# Nanobody design against an Acidobacteriota phosphotyrosine protein phosphatase I domain-containing protein

Target, a phosphotyrosine protein phosphatase I domain-containing protein from Acidobacteriota bacterium: MKEILFLCQHGGAKSVIAASHFNRVAAERGLPFVATAAAAEDPYDTVPAPVADYLHREGTDVRELTPHHVAPEEIETAARIITIGCDLSGAHERWDDVPAASEDLEGSVVAIRRHVERLAEDLDGDR

Starting nanobody (both chains are numbered sequentially): EVQLVESGGGVVQPGGSLRLSCVASRITLSYGSMAWYRQTPGNQRDWLATISVRGRENYADSVKGRFTVSRDNAKNTVYLQMNSLRPEDTALYYCRDILFSYWGQGTLVTVSS

Co-folded model of the target and the binder:
């Protein structure tokens, strides 16, 4: 089982949406990957309510979970590191065309889902 | 604060069965993808099975056909049914909430004659 690491600035919105959707898609397709979300900078104390509500409608309850700052060990062990509107030296992919979830949650979700579907196709093709 | 608590471990003879449970000790967790791992002393945790939020199951080759992961969202619980147990299945078994990478403290399974 290989690790995908999704990062955004505060670890509470774009990266959480991406990791949640990826984990569902990877499981459905039998891909040997799991995804974790983390913050490249200062993490939020909680997942923002609009994001948590969206994920709850998808069947994922994150209201009691706390985003975390990315650990060096997570960077070293990840098979893929993907940044979403933030920077990390050594990231494998950058998704810079995703609107801020606080400004356009629907647009953010749509963009993230498209990227995740393409990533899953690429990972499936590599097998 | 979220805590994951595994239970159901114990001593069993080869060929026996055990059912492990993983429950969140807080009220609202465990609807994301959940996984089971095991660890022997001096080794990294080995992935065994994953269950998605929608119930899709995936297994490591070493346990496929013998182990079954399941979830009961109403009880906030994930299970690992282990059949046809072998001495090499002796380990500390952990559940994991994948999204933010929370781990339980583990439950010990010993398979010996």

All structures and binding outcomes here are computed, not measured.

## 1. T28W

T28W, in CDR1, is predicted to be strongly deleterious. Thr28 only grazes the target's Asp61, and with tryptophan the nanobody cannot be placed reliably, perhaps because the indole is too bulky. The starting design remains the incumbent.

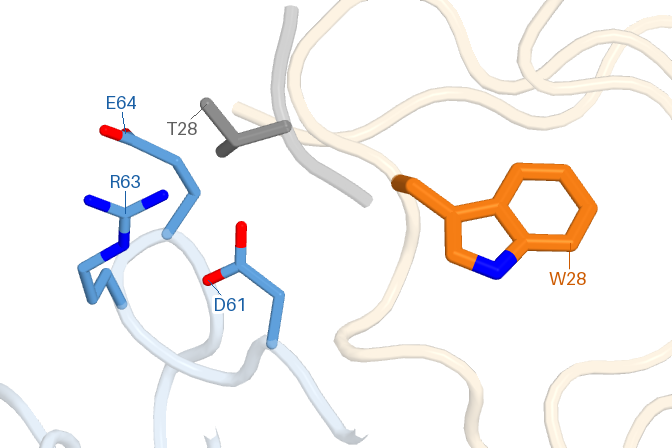
T28W overlaid on the earlier pose near target Asp61, Arg63 and Glu64, with the old side chain gray, the new one orange and target residues blue. The close-ups each come from a single predicted structure, whose polar contacts are dashed; the text counts only contacts that most of the models share.

## 2. F100P

With F100P, in CDR3, predicted affinity is far lower. Phe100 lies against the target's Val16, Val47, Leu65 and Pro67, a largely hydrophobic patch. Proline removes the aromatic ring and constrains the backbone, and no dependable binding mode emerges.

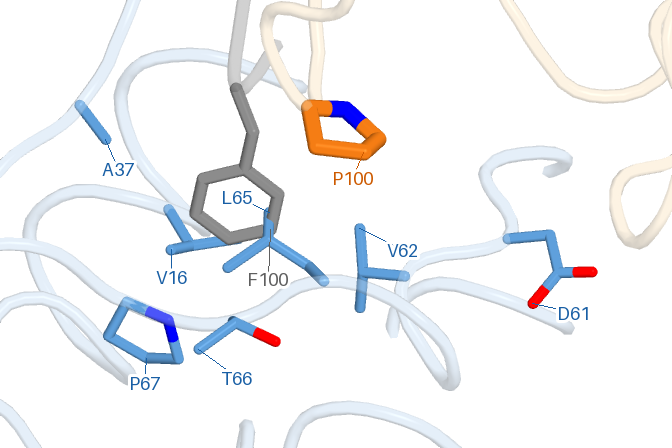
F100P with target Val16, Leu65 and Pro67.

## 3. F100S

F100S also comes out far behind in the prediction, again without a reliable placement. Serine lacks proline's backbone constraint, so the likelier shared cause is the loss of a large nonpolar side chain. Phe100 stays.

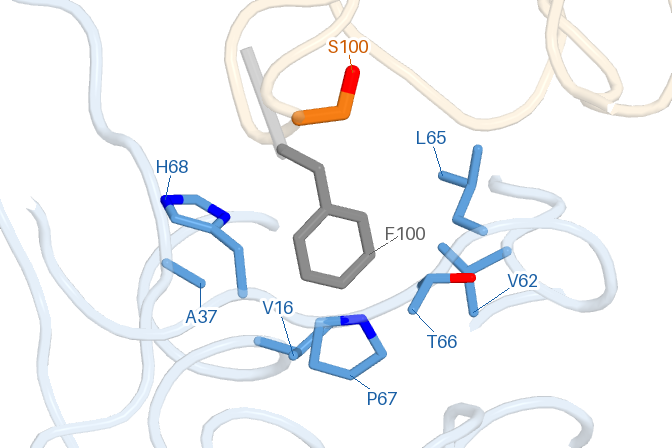
F100S overlaid on the earlier pose beside target Val16, Leu65 and Pro67.

## 4. G32L

The CDR1 mutation G32L is predicted to be beneficial and becomes the incumbent. Gly32 has no lasting contact, and leucine only brushes the target's Asp61 and Leu65. However, binder Tyr31 gains a backbone-to-backbone hydrogen bond with target Asp61, and binder Tyr37 hydrogen-bonds to target Glu3. Replacing flexible glycine may steady the loop.

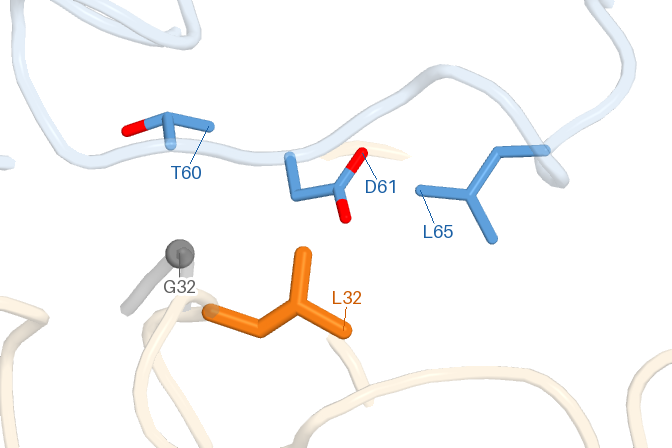
G32L with target Thr60, Asp61 and Leu65.

## 5. I98N

I98N, in CDR3, is expected to give a weaker binder. Asparagine keeps isoleucine's contact with target Val34 and its backbone hydrogen bond to target Thr36, but binder Tyr31 loses its new hydrogen bond and binder Val53 leaves target Gly59. A polar amide may suit the neighboring valine less well.

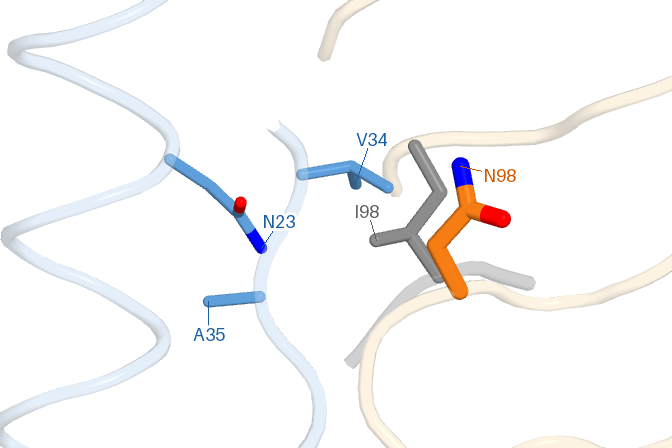
I98N with target Asn23, Val34 and Ala35.

## 6. V53K

Predicted affinity is lower with V53K, in CDR2. Valine rests against the target's Gly59, whereas lysine hydrogen-bonds to that residue's backbone and to target Thr60. It also brings a positive charge close to target Arg24, and binder Tyr31 loses its backbone hydrogen bond. These costs plausibly outweigh the new bonds.

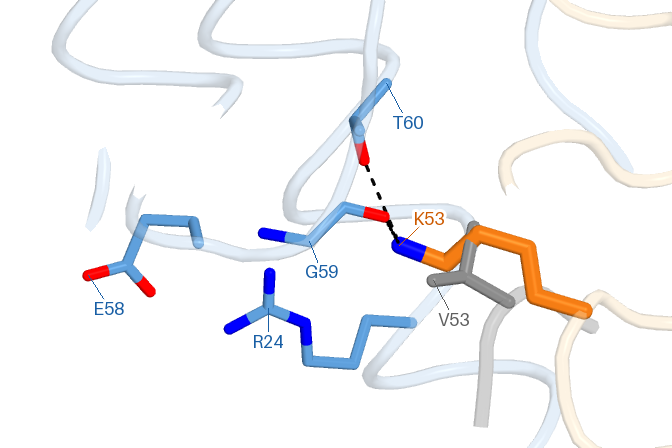
V53K with target Arg24, Gly59 and Thr60.

## 7. I27L/S52I

I27L/S52I comes out ahead in the prediction, and both mutations are carried forward. In CDR1, Leu27 touches target Glu64 and Leu65 just as isoleucine does. In CDR2, Ser52 hardly reaches target Ala27, while Ile52 lies along the helix at Asn23, Arg24 and Ala27.

Binder Val53 gains a backbone hydrogen bond to target Arg24, and binder Arg54 trades its proximity to that positive charge for contact with target Glu58 and Gly59. The visible gains cluster in CDR2, but neither mutation is tested alone.

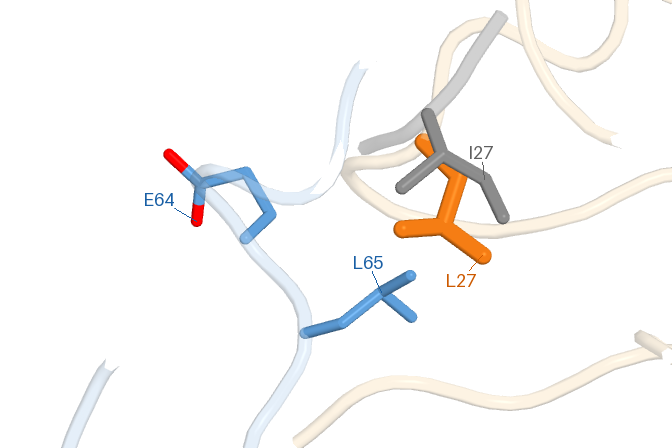
I27L with target Glu64 and Leu65.

## 8. R56F/I98T

R56F/I98T is expected to be a much weaker binder. In CDR2, Phe56 settles against target Glu28, which arginine only skims. Thr98 keeps isoleucine's contacts with target Val34 and Thr36. Binder Val53 loses its hydrogen bond to target Arg24, and binder Arg54 leaves target Glu58. A more polar residue 98 echoes step 5, though either mutation could be responsible.

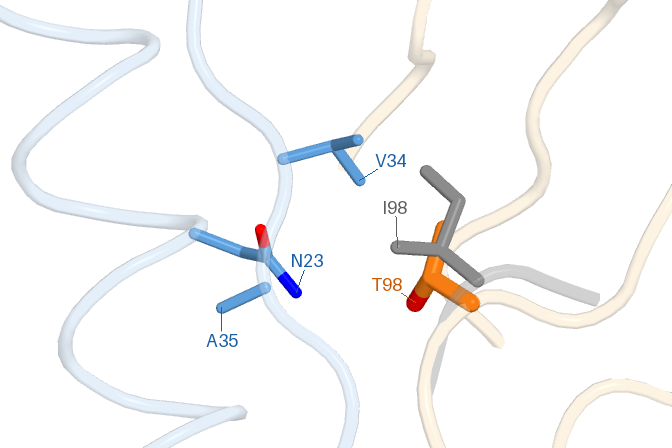
I98T with target Asn23, Val34 and Ala35.

## 9. L99A

In CDR3, L99A is predicted to be highly deleterious. Leu99 covers the target helix at Val16, Ala19 and Ser20, and its backbone hydrogen-bonds to that of target Ala37. The alanine variant has no well-defined placement, suggesting that a methyl group is too small to fill this space.

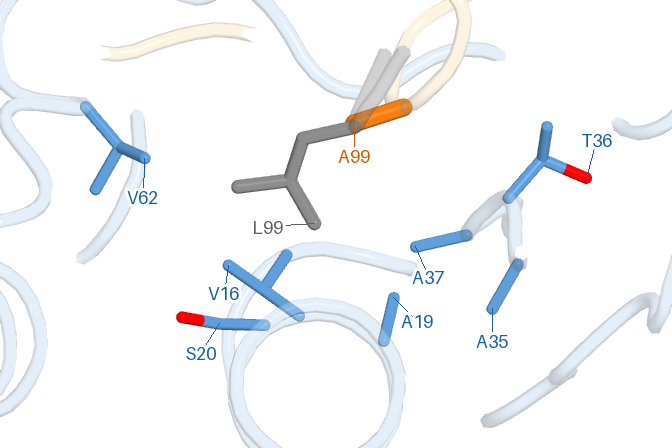
L99A with target Val16, Ala19, Ser20 and Ala37.

## 10. D97Y

D97Y, also in CDR3, falls far behind in the prediction. Tyrosine makes fuller contact with target Leu65 than aspartate does, but binder Phe100 loses target Val62. Binder Val53 loses its hydrogen bond to target Arg24, and binder Arg54 again sits near that like charge. The ring seems to gain local contact by unsettling the wider interface.

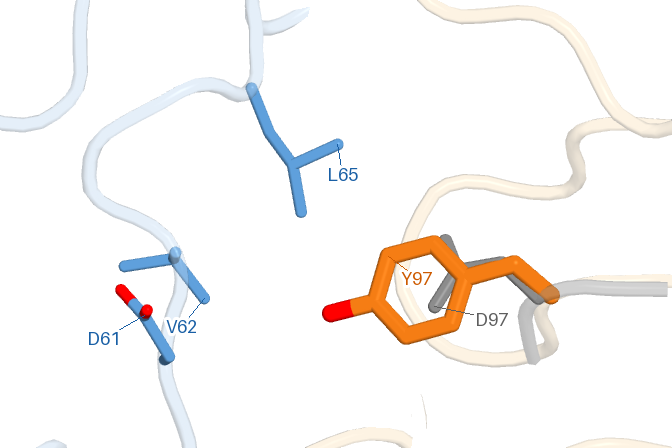
D97Y with target Asp61, Val62 and Leu65.

## 11. S101D

Predicted affinity is much lower for the CDR3 mutation S101D. Ser101 lightly touches target Thr36 and Glu74, and aspartate leaves the complex without a trustworthy arrangement. Repulsion from Glu74 is a plausible cause.

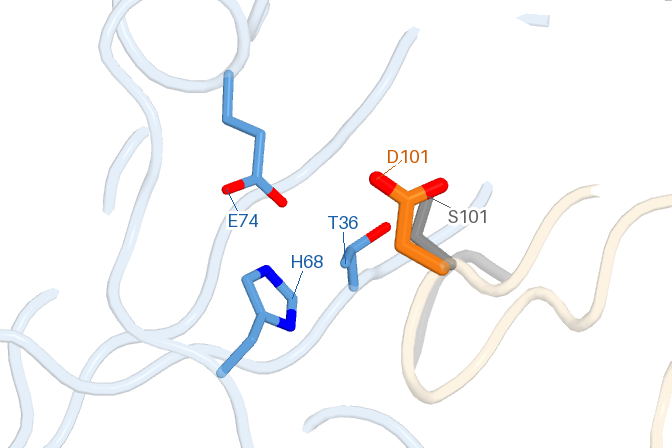
S101D with target Thr36, His68 and Glu74.

## 12. L99Y

L99Y is expected to make a stronger binder and becomes the incumbent. Tyrosine retains leucine's contact with target Ala19 and Ser20, gives up Val16 and the backbone bond to Ala37, and hydrogen-bonds to Asn23. A large ring with a polar tip appears to suit this partly polar helix face.

Framework residues Tyr37, Gln44 and Trp47 gain contact with target Glu3, Thr77 and Pro32, respectively, although binder Arg96 loses its salt bridge to Glu3.

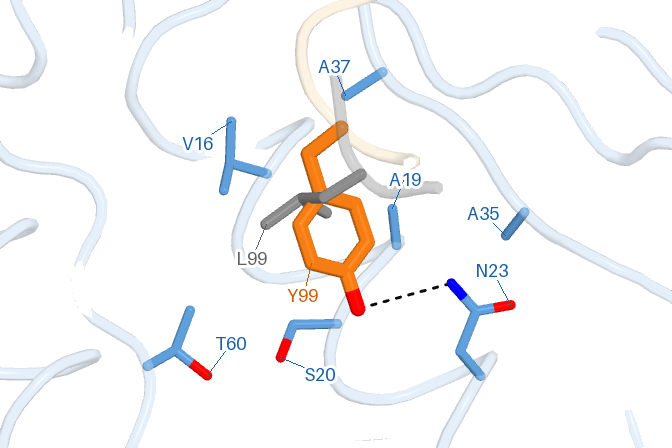
L99Y with target Ala19, Ser20 and Asn23.

## 13. I52F

The prediction puts I52F far behind the incumbent. Ile52 fits against target Asn23 and Arg24, and with phenylalanine no convincing complex is modelled. The rigid ring may be hard to accommodate against the helix.

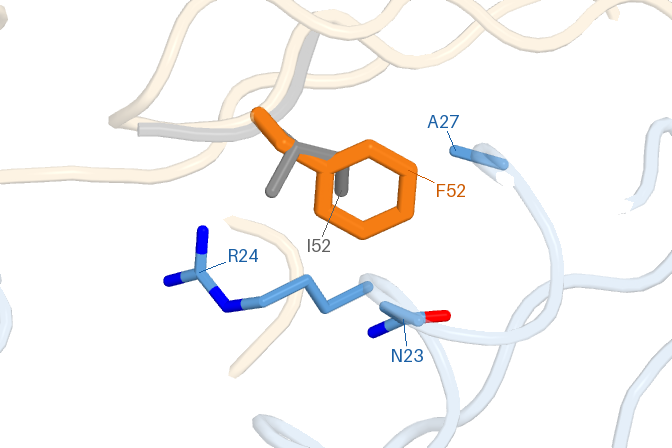
I52F overlaid on the earlier pose beside target Asn23, Arg24 and Ala27.

## 14. S33V/I52F

S33V/I52F is predicted to be deleterious, though less so than I52F alone. In CDR1, Val33 reaches target Asn23, where serine has no steady contact, and Phe52 touches Asn23 and Ala27 instead of Asn23 and Arg24. The nanobody shifts, breaking the salt bridge from binder Arg26 to target Glu64. Valine seems to help accommodate the ring, but neither mutation is kept.

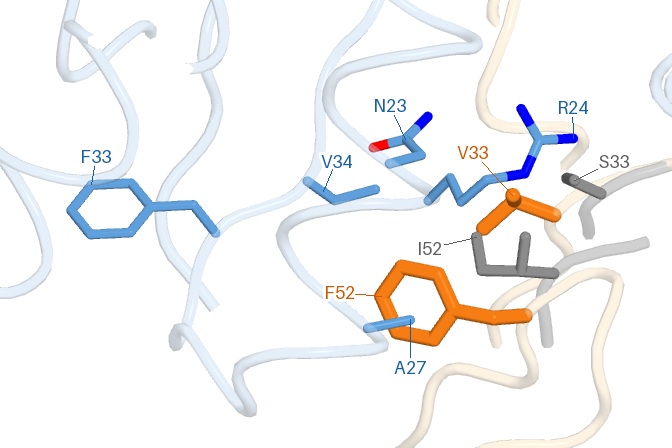
S33V/I52F with target Asn23, Arg24 and Ala27.

## 15. R56E/Y99L

R56E/Y99L is predicted to be roughly neutral, so the incumbent stands. Glu56 keeps arginine's contact with target Ala27 and adds Glu28. Leu99 loses the hydrogen bond to target Asn23 but makes backbone bonds to Thr36 and Ala37, and binder Arg96 regains its salt bridge. Given step 12, Glu56 may offset the loss of tyrosine, although the contacts do not show how.

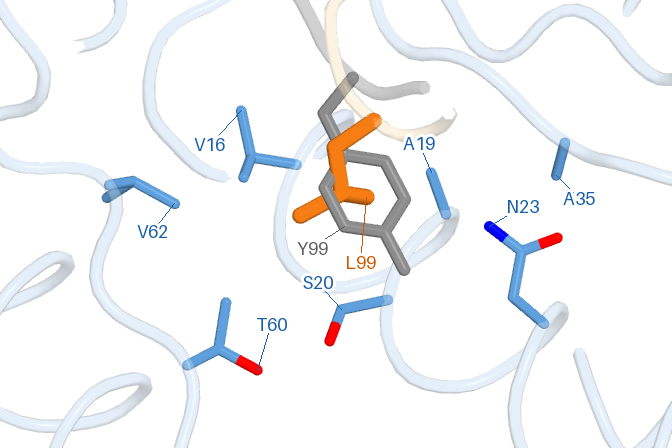
Y99L with target Ala19, Ser20 and Asn23.

## 16. N58H

N58H, in CDR2, is expected to be a far weaker binder. Asn58 touches target Ala27 and hydrogen-bonds to the backbone of target Leu31 and Phe33. The histidine variant cannot be positioned with confidence, probably because its larger ring cannot reproduce the amide's geometry.

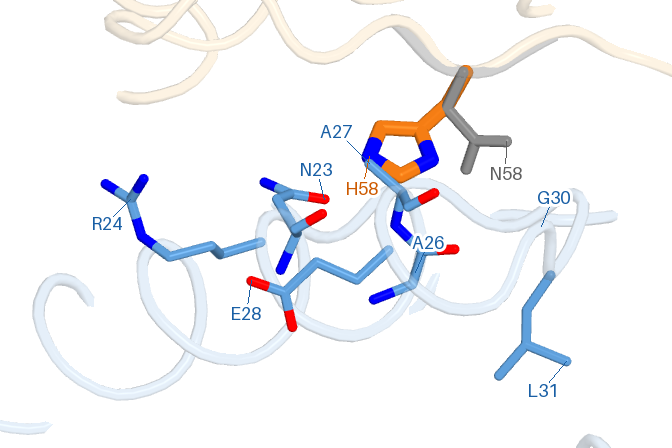
N58H overlaid on the earlier pose beside target Ala27, Gly30 and Leu31.

## 17. I52F/N58H

For I52F/N58H, predicted affinity is again far lower. The pair replaces both Ile52, against the target helix, and Asn58, bonded to the loop that follows it. As with each mutation alone, no reliable placement is found, so neither compensates for the other.

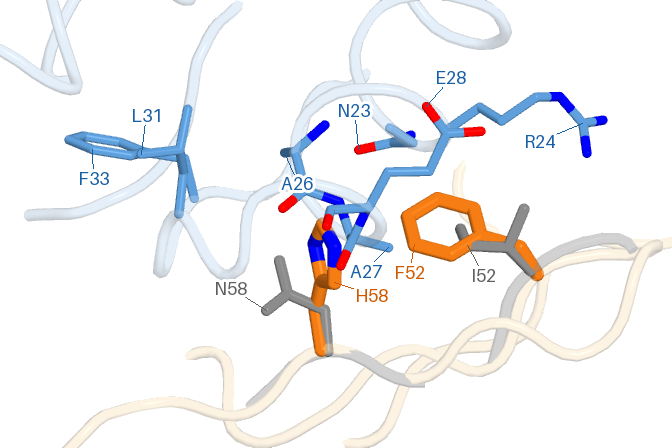
I52F/N58H overlaid on the earlier pose beside target Asn23, Arg24, Leu31 and Phe33.

## 18. R54G

R54G, in CDR2, comes out behind in the prediction. Arg54 hydrogen-bonds through its backbone to target Arg24, bonds to the backbone of target Arg57, and lies against target Glu58 and Gly59. Glycine holds none of these, and binder Val53 also loses its bond to Arg24. Both the missing side chain and added flexibility may contribute.

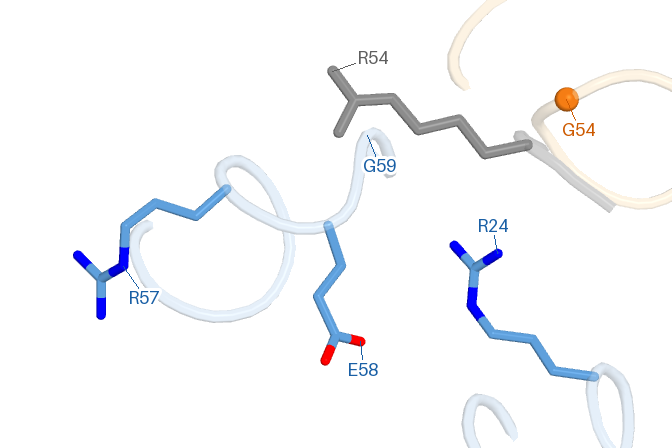
R54G with target Arg24, Arg57, Glu58 and Gly59.

## The resulting design and what the target favors

The best design is the incumbent from step 12, carrying I27L/G32L/S52I/L99Y. Its interface is modelled with confidence, and its predicted affinity is far higher than the starting design's.

Final sequence: EVQLVESGGGVVQPGGSLRLSCVASRLTLSYLSMAWYRQTPGNQRDWLATIIVRGRENYADSVKGRFTVSRDNAKNTVYLQMNSLRPEDTALYYCRDIYFSYWGQGTLVTVSS

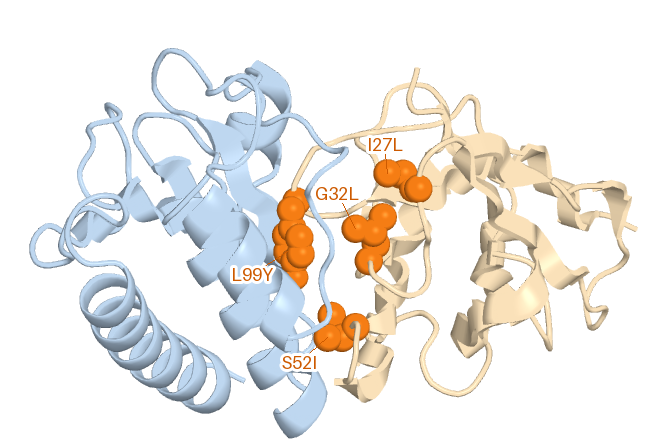
The final complex, with the target pale blue, the binder pale orange and side chains that differ from the start as orange spheres.

In CDR3, the predictions favor Phe100 on the target's hydrophobic patch around Val16, Val47, Leu65 and Pro67. Binder position 99 needs bulk against target Ala19 and Ser20, with tyrosine also reaching Asn23. Nonpolar isoleucine is preferred at 98.

In CDR2, they favor aliphatic Ile52 against the target helix, compact Val53, Arg54 reaching toward target Glu58, and the Asn58 amide bonded to target backbone. In CDR1, leucine is preferred to glycine at 32, apparently for supporting the backbone bond between binder Tyr31 and target Asp61.

The predictions disfavor small residues at binder positions 54, 99 and 100, and the bulky rings tried at 28, 52, 58 and 97. They also disfavor adding a like charge, as with Lys53 near target Arg24 or Asp101 near target Glu74. New local contacts are worth little when established ones are lost elsewhere.